Interviewer: What is the target, and where does the binder sit?

Designer: It is an intracellular proteinase inhibitor BsuPI domain-containing protein from Bacillales, possibly just one domain of it. The site is made of loops.

Interviewer: The target sequence is: MLGNLENKGVKLTVHAWENSESVKFIITLLNNTDSEKIFIFRTGQQYDIHVLNPEGKEVYRYSKGRFFTQAIEYVNFDPGETRKWEETWDYKCDGKRVEPGEYIVSVTLAGNEEGVKTPLAKGRFTLS

The starting 76-residue minibinder is: MERRPLVIRNSNYLLEYALERLDDDRYRVQVYFYRRNKDGSRTLLAVADGIFDKDDLDGLEASVRKFFRELVRILQ

Predicted starting complex, target first:
Amino acid sequence: MLGNLENKGVKLTVHAWENSESVKFIITLLNNTDSEKIFIFRTGQQYDIHVLNPEGKEVYRYSKGRFFTQAIEYVNFDPGETRKWEETWDYKCDGKRVEPGEYIVSVTLAGNEEGVKTPLAKGRFTLS
Amino acid sequence: MERRPLVIRNSNYLLEYALERLDDDRYRVQVYFYRRNKDGSRTLLAVADGIFDKDDLDGLEASVRKFFRELVRILQ
Repeated sequence: MLGNLENKGVKLTVHAWENSESVKFIITLLNNTDSEKIFIFRTGQQYDIHVLNPEGKEVYRYSKGRFFTQAIEYVNFDPGETRKWEETWDYKCDGKRVEPGEYIVSVTLAGNEEGVKTPLAKGRFTLS
Repeated sequence: MERRPLVIRNSNYLLEYALERLDDDRYRVQVYFYRRNKDGSRTLLAVADGIFDKDDLDGLEASVRKFFRELVRILQ
């Protein structure tokens, strides 16, 4: 396990798999602690994803124009448990394919442990 | 201003949605999703919402229809 940063905690990561038509974001949440955690999700939204272009402008937002149920869910997250999600972006902003370059993706979990800040992850990918 | 009901349905389910302006550029779209009962009544199954920019409103009906299909698929 490279990247286990000596840090015992809940860890969110994002990995980007780009190809010519789209990029797939693989989002992983790991409970790297010895205790059960309870996460509160206050809507059906599990995460949000932001993508910044090389100039730092947001060109993609997962939650934009999506519907999420108004339902609270308590989620038990056992020691050592991993959860994964996948999302795909077709490189379009306002109907047009974005420019080639180096992009930054940021993922925020939409749920959190009470009294604890929501996890955040960042990644990079190249659009040719 | 407009009170046009925006309704999407199939034989078993009904979805109503409405817009609330949040500011100059953004709208909250609230969705009410129902099962249609045999006696003509309906049962509320879910409430949902989403935030749309004014530029996204041209595709709103398509987005709501997609969400309707998603909810129906979940409930079978």

How do they meet?

Designer: The binder's third strand forms backbone hydrogen bonds with target Gly65, Phe68 and Gln70, while hydrophobic side chains gather around target Phe67. Every structure and every effect on binding here comes from computation, not experiment. Each trial mutates the incumbent, the best design so far.

Interviewer: The first trial changes binder aspartate 53 to glutamine, aspartate 56 to tyrosine and phenylalanine 67 to leucine. What do the originals touch?

Designer: Both loop aspartates form salt bridges with target Lys64, and the binder's helical Phe67 rests against the target's Phe67. The combination is predicted to be severely damaging, with no reliable pose. Losing both charges and an aromatic partner may be too much at once.

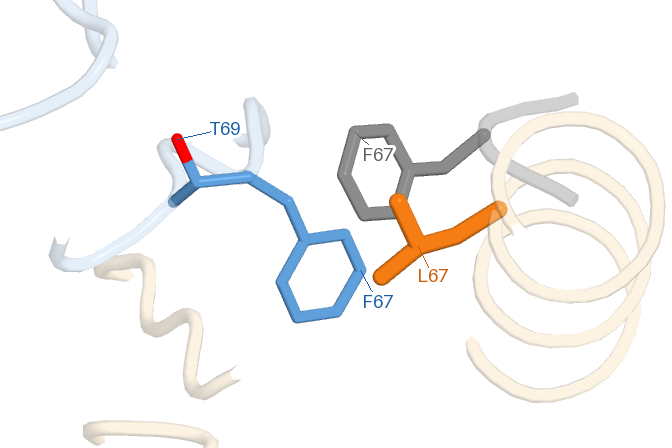
Binder phenylalanine 67 to leucine near target Phe67 and Thr69, with old side chains gray, new ones orange and target residues blue. Dashes in these pictures mark polar contacts in a single prediction; the text counts only contacts that most of the models share.

Interviewer: What about glutamine 30 to isoleucine, phenylalanine 52 to tyrosine and aspartate 53 to alanine?

Designer: Gln30, on the second strand, grazes target Gln70; Phe52, on the third, lies against target Gly65 and Phe67; Asp53 pairs with target Lys64. This is a far poorer predicted binder. Tyr52 keeps its packing and hydrogen-bonds to the Gly65 backbone, but Ile30 and Ala53 make no lasting contact, and binder Ile51 loses its backbone bond to Gly65. Those losses probably outweigh the gain.

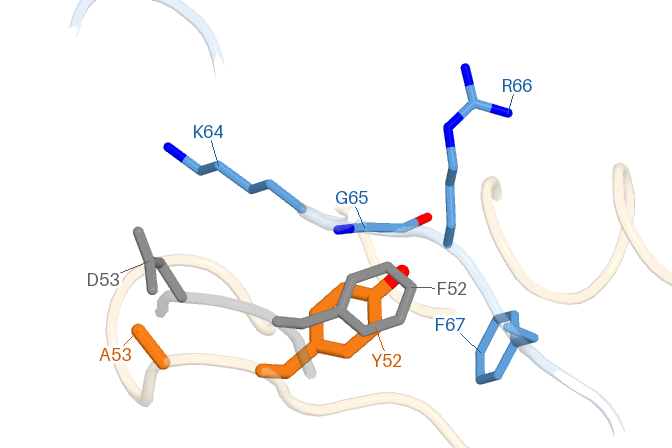
Phenylalanine 52 to tyrosine and aspartate 53 to alanine, beside target Lys64 through Phe67.

Interviewer: And alanine 48 to asparagine with serine 63 to methionine?

Designer: Ala48, on the third strand, sits against target Thr69, and the binder's helical Ser63 skims target Phe67. The pair is predicted to be very damaging. No dependable pose emerges, so crowding beside Thr69 is only a guess.

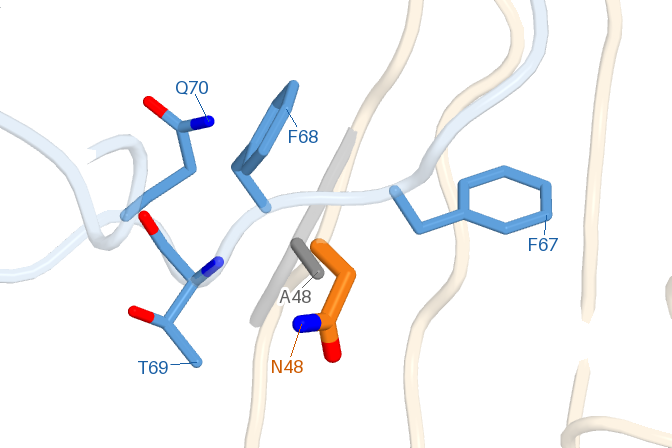
Alanine 48 to asparagine, with target Phe67 through Gln70.

Interviewer: Suppose we change valine 29 to tyrosine, alanine 48 to valine and aspartate 49 to arginine?

Designer: Val29 touches target Phe67 and Ala48 touches Thr69. Asp49 pairs its backbone with target Phe68 and also hydrogen-bonds to Gln70. The result is a much poorer predicted binder, without a trustworthy pose. All three side chains grow, which may keep the backbones apart.

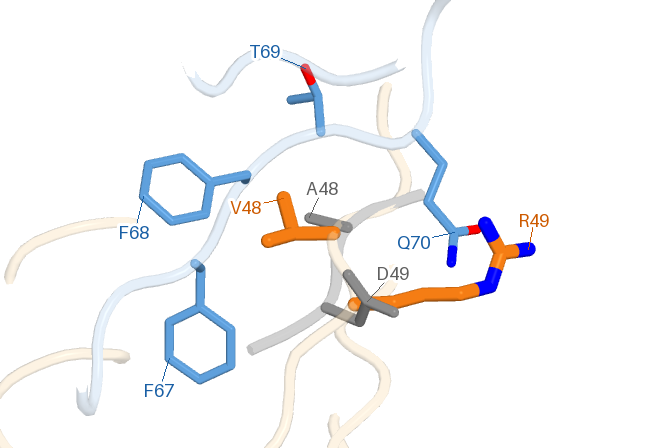
Aspartate 49 to arginine and alanine 48 to valine, laid onto the earlier design's pose beside target Phe67 through Gln70.

Interviewer: How does glutamine 30 to histidine fare with alanine 48 to threonine?

Designer: The originals brush target Gln70 and press on Thr69, respectively. Heavy damage is predicted, and the binder's placement becomes uncertain. Threonine branches close to the backbone and may need more room than alanine, though histidine could also be responsible.

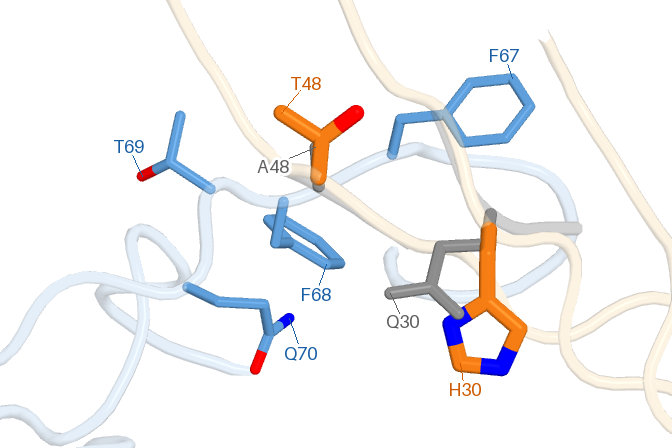
Alanine 48 to threonine and glutamine 30 to histidine, near target Phe67 through Gln70.

Interviewer: Next come phenylalanine 52 to methionine and leucine 60 to valine.

Designer: Phe52 covers target Gly65 and Phe67, which the helix residue Leu60 only just reaches. This makes a poorer predicted binder. Met52 keeps both contacts, while Val60 falls out of steady contact. A flexible chain may cover this surface less well than a flat ring, or the shorter valine may leave a gap.

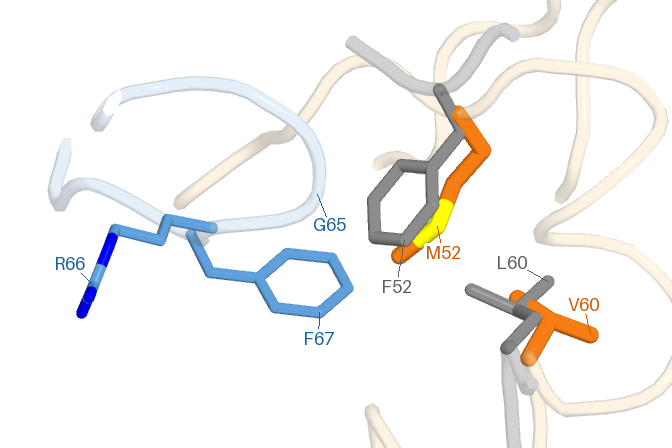
Phenylalanine 52 to methionine and leucine 60 to valine, with target Gly65, Arg66 and Phe67.

Interviewer: What happens with phenylalanine 52 to aspartate and aspartate 56 to leucine?

Designer: These replace the ring against target Gly65 and Phe67 and one salt bridge to Lys64. They are predicted to be strongly damaging. Asp52 hydrogen-bonds to the Gly65 backbone but gives up the packing, and Leu56 leans on Lys64. Binder Ile51's backbone bond and Asp53's salt bridge also disappear. A charged group probably suits the space beside target Phe67 badly.

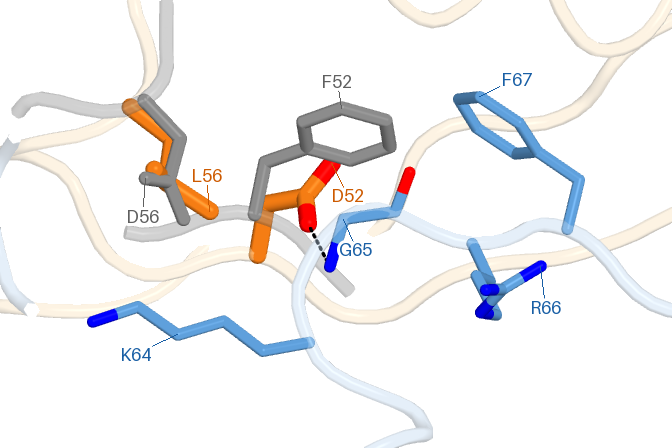
Phenylalanine 52 to aspartate and aspartate 56 to leucine, beside target Lys64 through Phe67.

Interviewer: And alanine 48 to methionine with phenylalanine 52 to leucine?

Designer: Ala48 meets target Thr69, and Phe52 meets Gly65 and Phe67. Although both positions stay hydrophobic, this is a far poorer predicted binder with no convincing pose. Shape seems to matter as well as hydrophobicity.

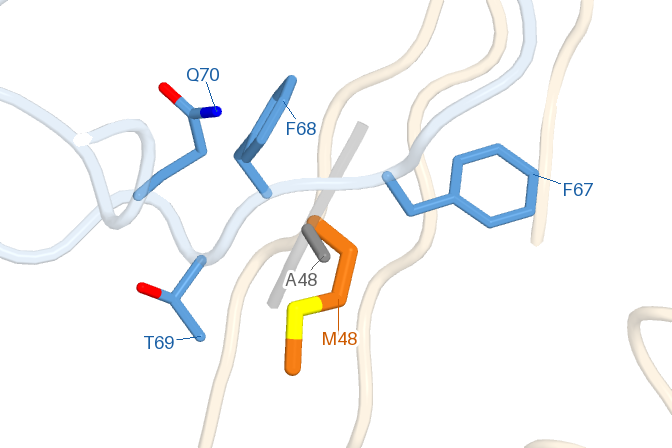
Alanine 48 to methionine, alongside target Phe67 through Gln70.

Interviewer: Take valine 29 to leucine, valine 31 to histidine and valine 47 to threonine.

Designer: Val29 and Val31 support target Phe67 from the second strand. Val47 lies against target Gln70 and shares a backbone hydrogen bond with it. The set is predicted to be highly damaging and yields no clear pose. Added bulk or polarity may spoil the hydrophobic seat for Phe67, but no mutation is isolated.

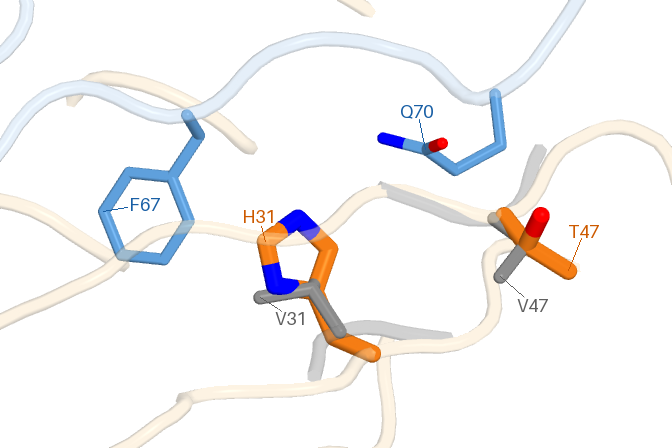
Valine 47 to threonine and valine 31 to histidine, with target Phe67 and Gln70.

Interviewer: What of glutamine 30 to arginine, alanine 48 to glutamate and leucine 60 to methionine?

Designer: Gln30 and Leu60 lightly touch target Gln70 and Phe67, respectively, while Ala48 abuts Thr69. Again the variant is a much poorer predicted binder that cannot be placed with confidence. Glutamate may be too large beside Thr69, and burying its charge would be costly.

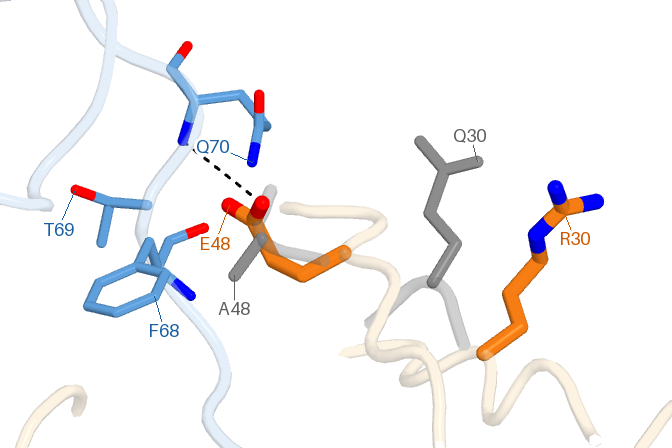
Alanine 48 to glutamate and glutamine 30 to arginine, near target Phe68, Thr69 and Gln70.

Interviewer: How about valine 47 to alanine and phenylalanine 52 to glutamine?

Designer: Val47 contacts target Gln70, and Phe52 spans Gly65 and Phe67. Together the mutations are predicted to be damaging. Ala47 keeps the backbone bond but not the packing. Gln52 touches Gly65 and hydrogen-bonds to its backbone, yet leaves Phe67, and binder Asp56 loses its salt bridge. The new hydrogen bond apparently cannot repay those losses.

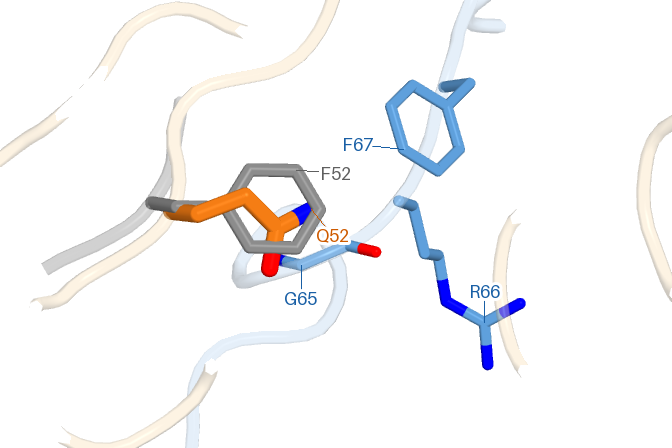
Phenylalanine 52 to glutamine, beside target Gly65, Arg66 and Phe67.

Interviewer: Now aspartate 56 to serine and valine 64 to leucine?

Designer: Asp56 forms a salt bridge with target Lys64, and Val64 reaches target Phe67 from the helix. This pair is predicted to be advantageous, and it becomes the incumbent. Ser56 only grazes Lys64, so that bridge appears dispensable here. Leu64 still meets Phe67, and its extra carbon may fill the space better, though neither mutation is tried alone.

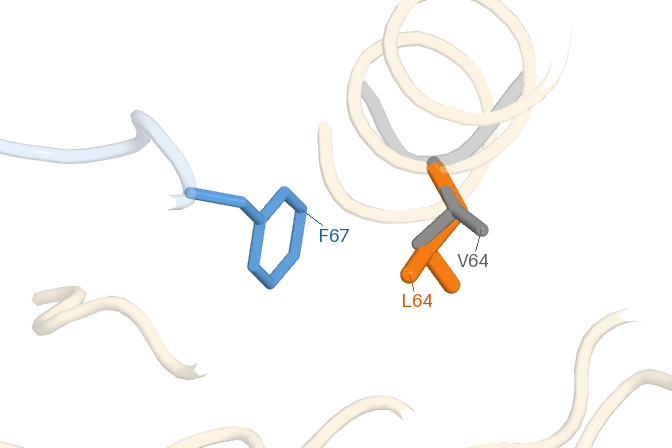
Binder valine 64 to leucine, with target Phe67.

Interviewer: On that background, what about valine 29 to phenylalanine, valine 47 to leucine and alanine 48 to tyrosine?

Designer: The originals touch target Phe67, Gln70 and Thr69, in that order. The prediction is a far poorer binder, with no credible pose. Three larger side chains plausibly overfill the space along the strands.

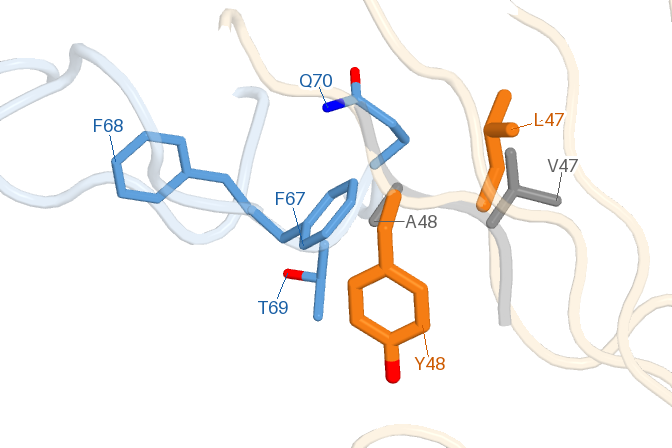
Alanine 48 to tyrosine and valine 47 to leucine, near target Phe67 through Gln70.

Interviewer: Consider isoleucine 51 to leucine, aspartate 53 to valine and aspartate 55 to glutamate.

Designer: Ile51 bonds to target Gly65 through the backbone, Asp53 pairs with Lys64, and the loop residue Asp55 sits near the like-charged target Asp94. This trial is predicted to be damaging. Leu51 keeps the bond, Glu55 has no lasting contact, and binder Asp49 gains packing against Gln70. Val53 touches Lys64 but cannot form a salt bridge, so losing the last one is a likely cost.

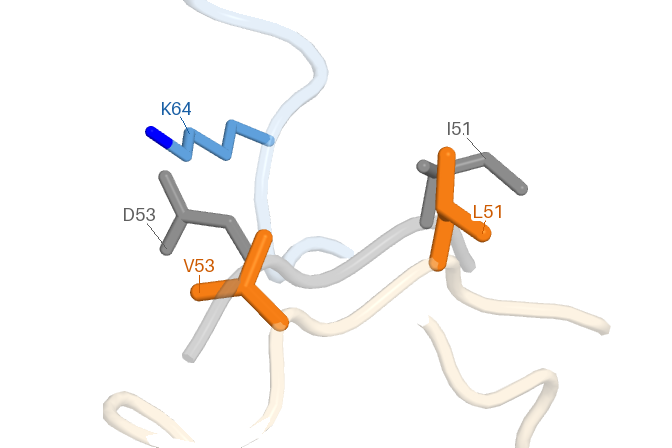
Isoleucine 51 to leucine and aspartate 53 to valine, with target Lys64.

Interviewer: And binder aspartate 55 to lysine, serine 63 to lysine and phenylalanine 68 to tyrosine?

Designer: Asp55 faces target Asp94, Ser63 brushes target Gly65 and Phe67, and binder Phe68 has no steady target contact. The result is a better predicted binder and takes over as the incumbent. Lys55 rests against Asp94, while Lys63 stays marginal and Tyr68 stays out of contact. Relief of charge repulsion is a plausible reason, though no salt bridge appears and the three effects cannot be separated.

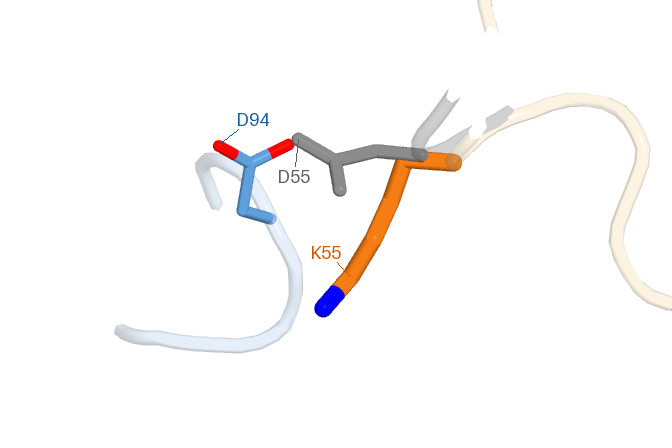
Aspartate 55 to lysine, beside target Asp94.

Interviewer: What about glycine 50 to alanine with aspartate 58 to proline?

Designer: Gly50, on the third strand, scarcely touches target Arg66 and Phe67, and the loop residue Asp58 has no regular target contact. The variant is a poorer predicted binder. Ala50 presses on both target residues, Pro58 stays clear, and binder Lys63 gains a hydrogen bond to the Gly65 backbone. However, Asp53 stops packing against target Lys64, and Lys55 leaves Asp94. The methyl group may shift the target, or proline may reshape the binder's loop.

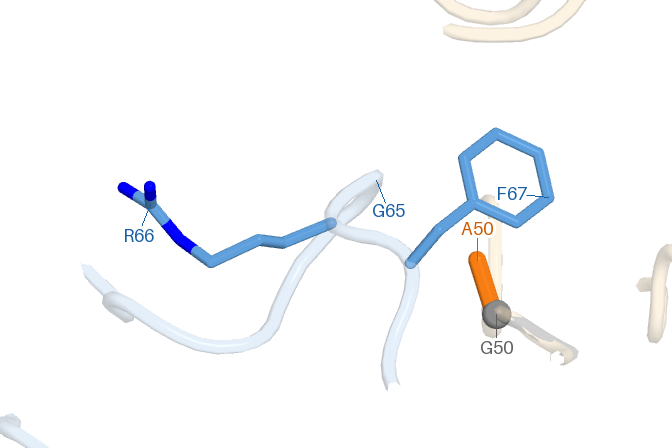
Glycine 50 to alanine, with target Gly65, Arg66 and Phe67.

Interviewer: Which design is best overall?

Designer: The incumbent carrying Lys55, Ser56, Lys63, Leu64 and Tyr68. It is a far better predicted binder than the start, with a confidently modelled interface in which Ser56 now rests against target Lys64.

Its sequence is: MERRPLVIRNSNYLLEYALERLDDDRYRVQVYFYRRNKDGSRTLLAVADGIFDKKSLDGLEAKLRKFYRELVRILQ

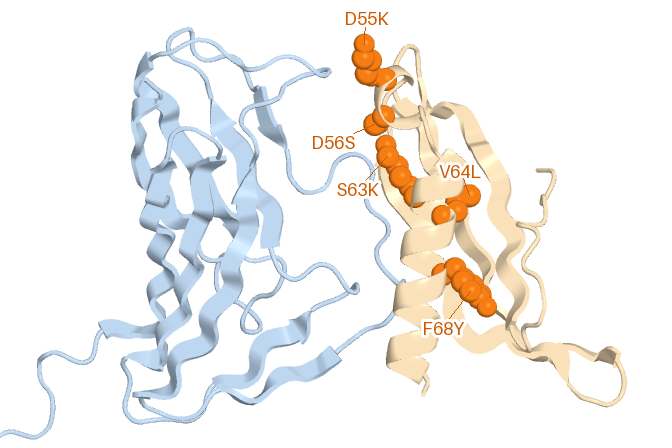
The final complex, with the target pale blue, the binder pale orange and side chains differing from the start as orange spheres.

Interviewer: So what does this target want from a binder?

Designer: The predictions favor a strand whose residues 47, 49 and 51 pair by backbone with target Gln70, Phe68 and Gly65. They favor enclosing target Phe67 with binder Val29, Val31, Phe52, Leu64 and Phe67. In the binder's loop, they favor aspartate at 53 for target Lys64 and lysine at 55 near target Asp94, while serine suffices at 56.

They also favor keeping binder positions 48 and 50 small. Every larger residue at 48 comes with an uncertain pose, and every replacement of Phe52 or Asp53 comes with a poorer prediction. Because mutations always arrive in groups, these preferences are inferences. The patterns to avoid are extra bulk along the strands, like charge beside target Asp94, and trading the packing around target Phe67 for a hydrogen bond.